The chemical problem at this site is to cover exposed hydrocarbon while accommodating the charges around it. The target, a DUF4890 domain-containing protein, presents valine, isoleucine and phenylalanine on helices, among serines, aspartates and basic residues. All structures and binding outcomes here are computed predictions, and none comes from an experiment.

The target sequence: MKKGALLFGLMLAATTIFAQDKPKSMKVRRDSVFTVMKLSDENRQKMHDAISESSKAQKAIKDDATLTDEQKKEKVTVIRKEMSAKEKVIMTPEQAQIWKDFNISIRKPKQ

The starting nanobody: EVQLVESGGGVVQPGGSLRLSCVASRINLGGRFMAWYRQTPGNQRDWLATIGSGGIKNYADSVKGRFTVSRDNAKNTVYLQMNSLRPEDTALYYCRDLTSGYWGQGTLVTVSS

Numbering is sequential along each chain, with no antibody scheme applied. At the start, binder Phe33 lies against target Val33, Ile98 and Phe102, while CDR3 reaches target Arg29 and Ser105. Each design is made from the best so far, the incumbent, and compared with it.

N28T/T99S leaves predicted binding essentially unchanged, so the incumbent stays. Neither residue at binder position 28 holds a steady contact. Ser99 keeps threonine's hydrogen bonds to target Arg29 and Ser105 but loses the packing on Ile106, suggesting that the methyl group contributes little.

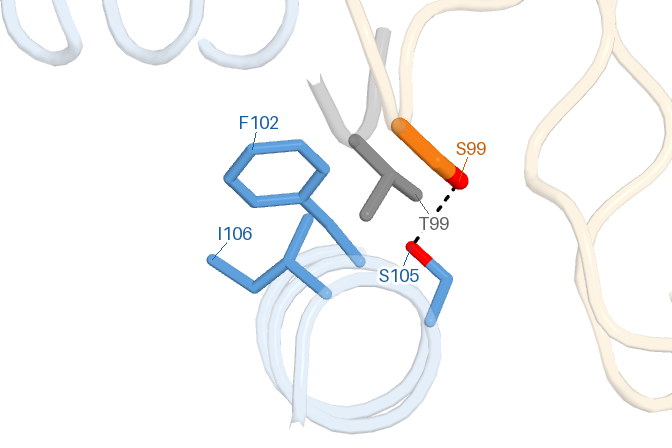
T99S near target Phe102, Ser105 and Ile106, with old side chains gray, new ones orange and target residues blue in the close-ups. Throughout, dashed lines are the polar contacts of just the one model drawn; the description keeps to bonds found in a majority of the models.

R32L/T50R ranks far lower, and no reliable binding arrangement emerges. Binder Arg32 only grazed target Ser105, whereas Thr50 rested on Val36. A long, charged arginine plausibly suits that nonpolar spot poorly, though either substitution could be responsible.

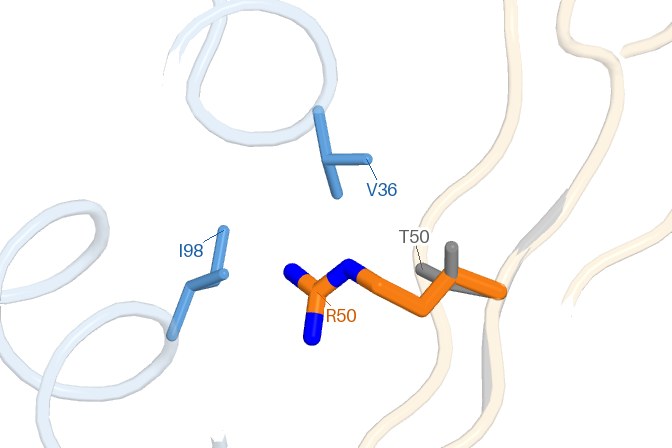
T50R overlaid on the earlier pose, beside target Val36 and Ile98.

L29V/S100D is predicted to improve binding and becomes the incumbent. Binder position 29 has no stable contact before or after. Where Ser100 merely brushed the target, Asp100 packs against Pro23, makes a backbone-to-backbone hydrogen bond with Lys24 and forms a salt bridge with Arg29. An acid complements this basic stretch, although new contacts from binder Val2 to target Gln20 and binder Asn28 to target Gln111 may also help.

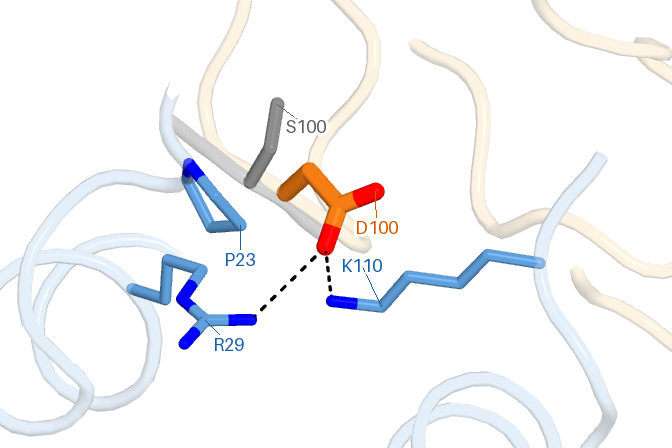
S100D with target Pro23, Arg29 and Lys110.

I56T/L98F is inferior by the score. Binder Thr56 trades packing on target Gln97 for a hydrogen bond to Asp101, and Phe98 presses on target Ser32, Val33 and Val36, where leucine made only light contact. The recently gained Gln20 and Gln111 contacts disappear. Added contact at one spot need not improve the whole interface.

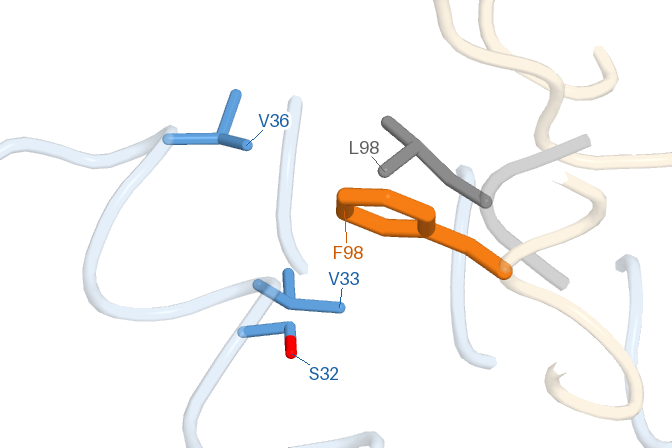
L98F with target Ser32, Val33 and Val36.

T50I/T99R is predicted to impair binding. Binder Ile50 meets target Val36 as threonine did. Arg99 retains the backbone bond to target Arg29 but loses Ser105, perhaps because a short hydroxyl side chain fits there better. The binder shifts, adding CDR2 contacts and losing target Gln20 and Gln111.

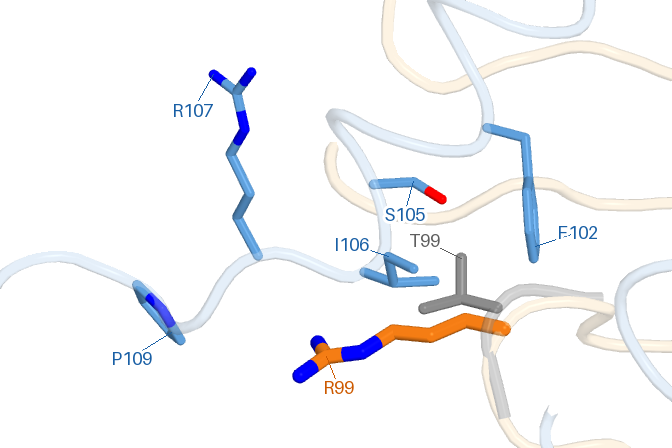
T99R among target Phe102, Ser105, Ile106, Arg107 and Pro109.

With L98N/Y102G, predicted binding is sharply reduced and the pose is uncertain. Glycine removes the binder ring that lay on target Gln20, Lys22 and Pro23, while asparagine puts a polar group near target Val36 and Phe102. Both lose nonpolar surface, a possible cause of the decline.

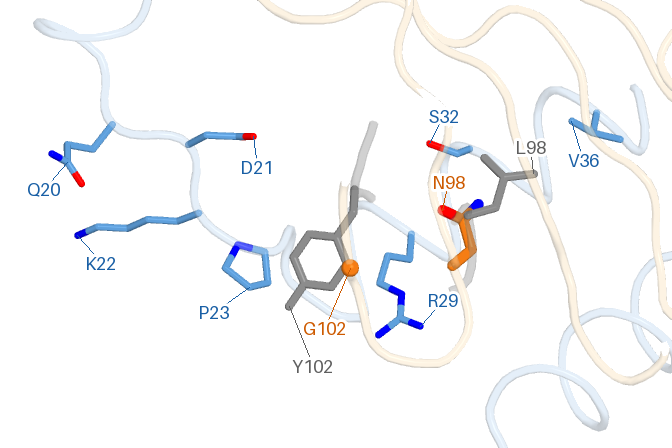
L98N/Y102G with target Gln20, Asp21, Lys22, Pro23, Arg29, Ser32 and Val36.

G52S/N58V is superior by the score and takes over as incumbent, keeping L29V/S100D. Binder Ser52 packs on and hydrogen-bonds to target Asp101, which glycine scarcely reached. Val58 covers both target Val36 and Ile98, whereas asparagine met only Ile98. Each suits its partner, a hydroxyl for a carboxylate and hydrocarbon for hydrocarbon, so the credit cannot be divided. Binder Trp47 and Ile56 also gain packing, while the target Gln20 and Gln111 contacts prove dispensable.

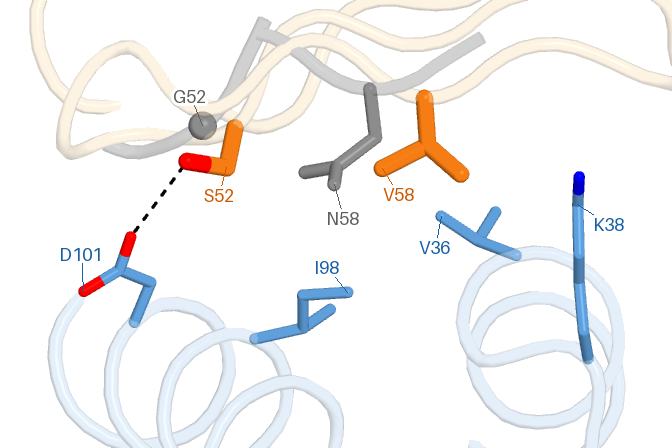
G52S/N58V with target Val36, Lys38, Ile98 and Asp101.

F33V/S53V is far inferior by the score. Binder Phe33 spanned target Ile98, Asp101 and Phe102, but valine reaches only Phe102. Val53 touches target Asp101 without serine's hydrogen bond to its backbone. The pose moves, probably because both anchors weaken together.

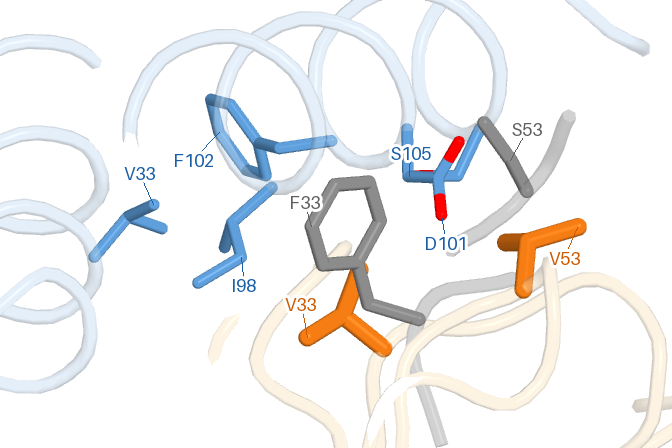
F33V/S53V with target Val33, Ile98, Asp101, Phe102 and Ser105.

V58Q/D100E ranks lower. Binder Gln58 still meets target Val36 and Ile98, now with a polar side chain. Glu100 preserves the charge yet loses the bonds to target Lys24 and Arg29, suggesting that side-chain length matters. Binder Lys64 also approaches target Lys38, a potential repulsion.

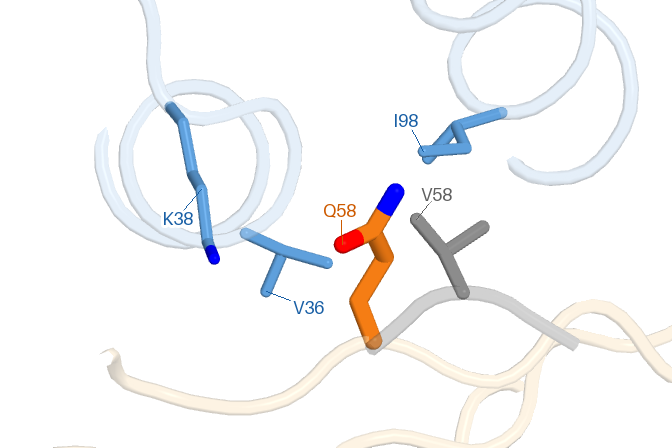
V58Q with target Val36, Lys38 and Ile98.

For G101W/Y102R, predicted binding is reduced. Replacing a glycine that hardly made contact, binder Trp101 lies across target Lys24, Val28, Arg29 and Ser32, but Arg102 gives up tyrosine's packing on Lys22 and Pro23. The binder repositions, its Asp100 loses both polar links and its Arg96 releases target Ser32. The extra bulk may displace the loop.

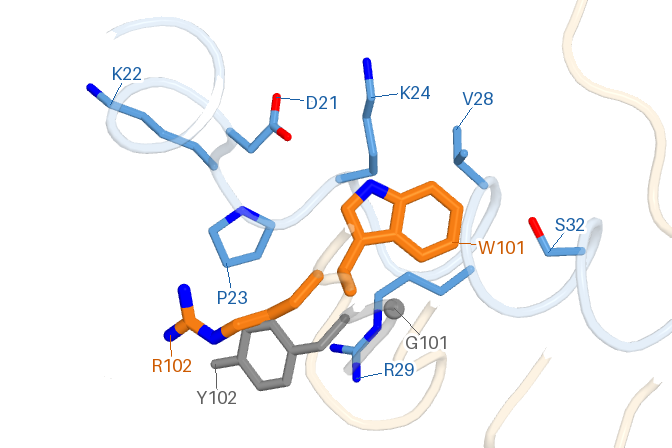
G101W/Y102R with target Asp21 through Lys24, Val28, Arg29 and Ser32.

S52G/R96M is predicted to weaken binding. Binder Gly52 has no hydroxyl for target Asp101, and Met96 does not replace arginine's hydrogen bond to target Ser32. The pose shifts and the backbone bond to target Lys24 goes too, so several polar anchors are lost at once.

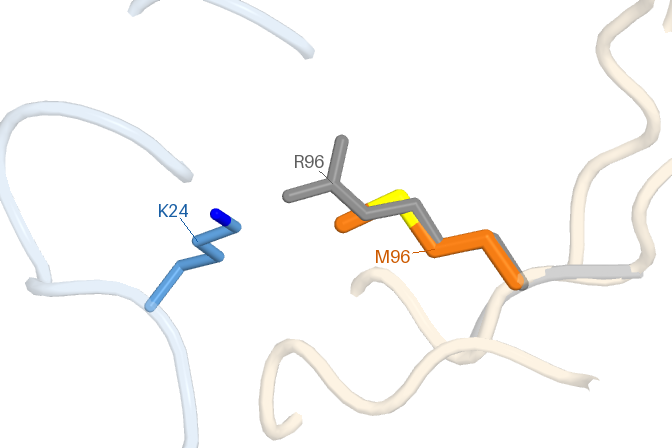
R96M near target Lys24, with the old binder overlaid on the new pose.

F33W/G54Y ranks much lower. Binder Trp33 keeps phenylalanine's partners and adds a hydrogen bond to target Ser105. Tyr54, however, packs on target Asp101 in place of glycine's backbone bond, and in the altered pose binder Ser52 and Ser53 also let go of that aspartate. Crowding by either large ring could explain this.

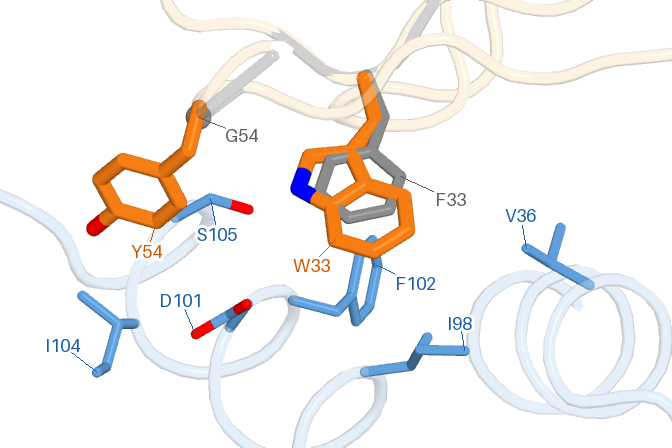
F33W/G54Y near target Val36, Ile98, Asp101, Phe102, Ile104 and Ser105, with the old binder overlaid on the new pose.

S52G/G101I is inferior by the score. Binder Ile101 gains packing on target Arg29, but Gly52 again loses target Asp101. As the binder moves, its Gly54 and Asp100 forfeit their backbone bonds. This repeated decline supports a role for Ser52 without isolating it.

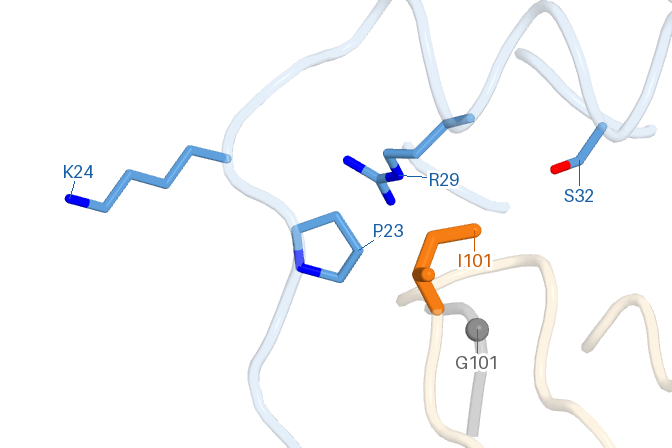
G101I with target Pro23, Lys24, Arg29 and Ser32.

F33R/L98F is predicted to impair binding severely, with no trustworthy pose. Arginine replaces the binder ring covering target Ile98 and Phe102, and phenylalanine enlarges a lightly engaged leucine. L98F appeared earlier with a smaller decline, so charge on the nonpolar patch is the likelier culprit, though the backgrounds differ.

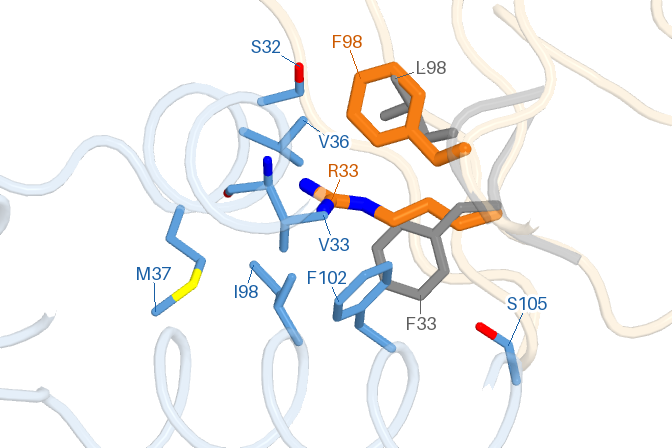
F33R/L98F overlaid on the earlier pose, near target Ser32, Val33, Val36, Met37, Ile98, Phe102 and Ser105.

G31H/D100M ranks about level with the incumbent, which is retained. Binder His31, like glycine, only skims target Ser105. Met100 loses the salt bridge to target Arg29 but keeps the Pro23 packing and Lys24 backbone bond. The charge may therefore be optional, although new contacts with target Gln20 in the shifted pose could be compensating.

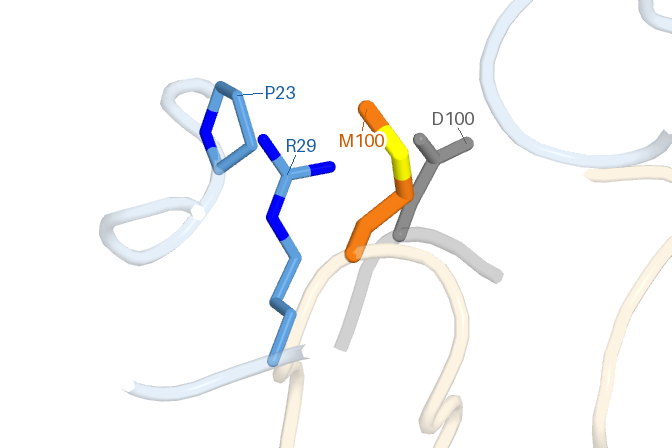
D100M with target Pro23 and Arg29.

T50A/S52D reduces predicted binding. Binder Ala50 still reaches target Val36, but Asp52 sets a negative charge beside target Asp101, where serine made a hydrogen bond. Repulsion is a reasonable explanation for the displaced pose and the lost backbone bonds of binder Gly54 and Asp100.

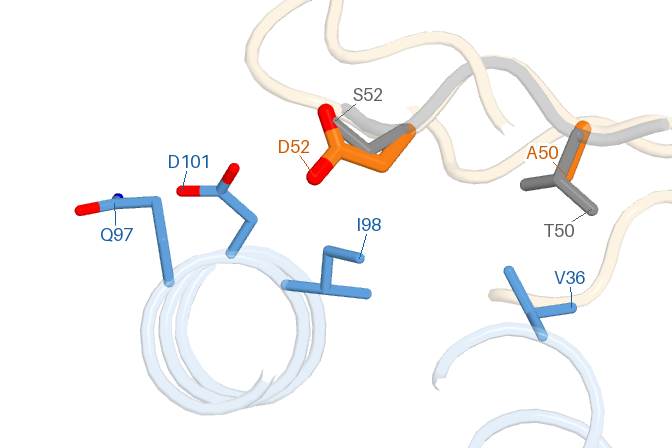
T50A/S52D with target Val36, Gln97, Ile98 and Asp101.

F33Y/I56V ranks far lower. Binder Tyr33 keeps target Ile98 and Phe102 but loses Asp101, while the shorter Val56 withdraws from target Gln97 and Ile98. The pose changes, and binder Gly54 loses its bond to target Asp101. These contacts do not fully explain so large a drop from such conservative substitutions.

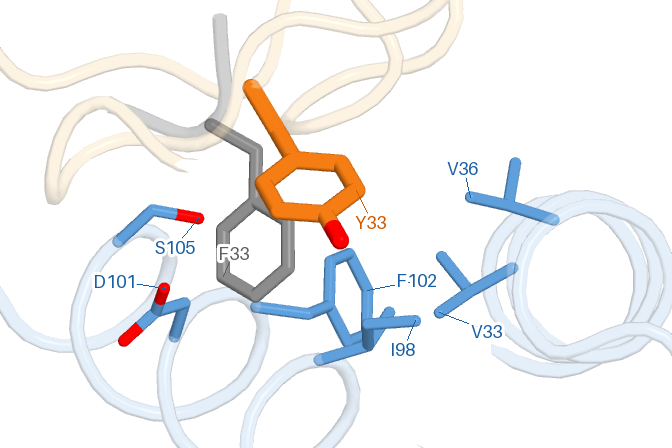
F33Y with target Val33, Val36, Ile98, Asp101, Phe102 and Ser105.

The best design overall carries L29V/G52S/N58V/S100D. It ranks far higher than the start, and its interface is predicted with moderate confidence.

Its sequence: EVQLVESGGGVVQPGGSLRLSCVASRINVGGRFMAWYRQTPGNQRDWLATISSGGIKVYADSVKGRFTVSRDNAKNTVYLQMNSLRPEDTALYYCRDLTDGYWGQGTLVTVSS

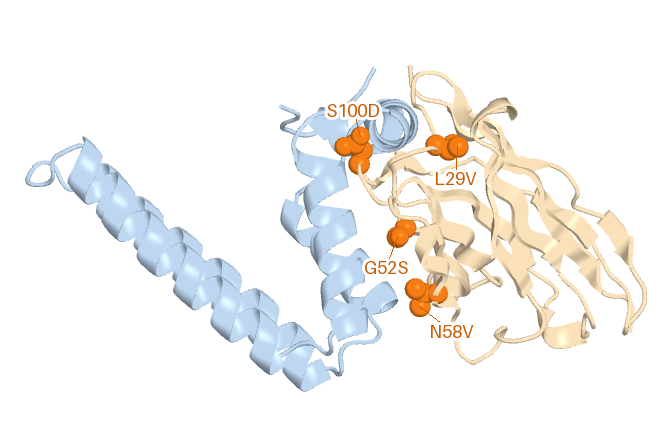
The final complex, with the target pale blue, the binder pale orange and side chains that differ from the start as orange spheres.

The predictions favor a binder that covers target Val36, Ile98 and Phe102 with closely fitted side chains: phenylalanine at 33, isoleucine at 56 and valine at 58, supported by Trp47 and Thr50. Around target Asp101 they favor small hydrogen-bonding residues, binder Ser52, Ser53 and Gly54. Binder Tyr59 and Asp61 hold target Lys38 throughout the starting and final models.

In CDR3, the favored pattern is Arg96 for target Ser32, a small hydroxyl at 99 for target Ser105, and Tyr102 against target Lys22 and Pro23. Binder position 100 appears to need a residue that preserves the backbone bond to target Lys24, as aspartate and methionine do.

The predictions argue against replacing binder Phe33, putting charge on the nonpolar patch, placing an acid beside target Asp101, or enlarging binder Gly54 and Gly101. Because substitutions came in pairs, these preferences for individual positions remain inferences.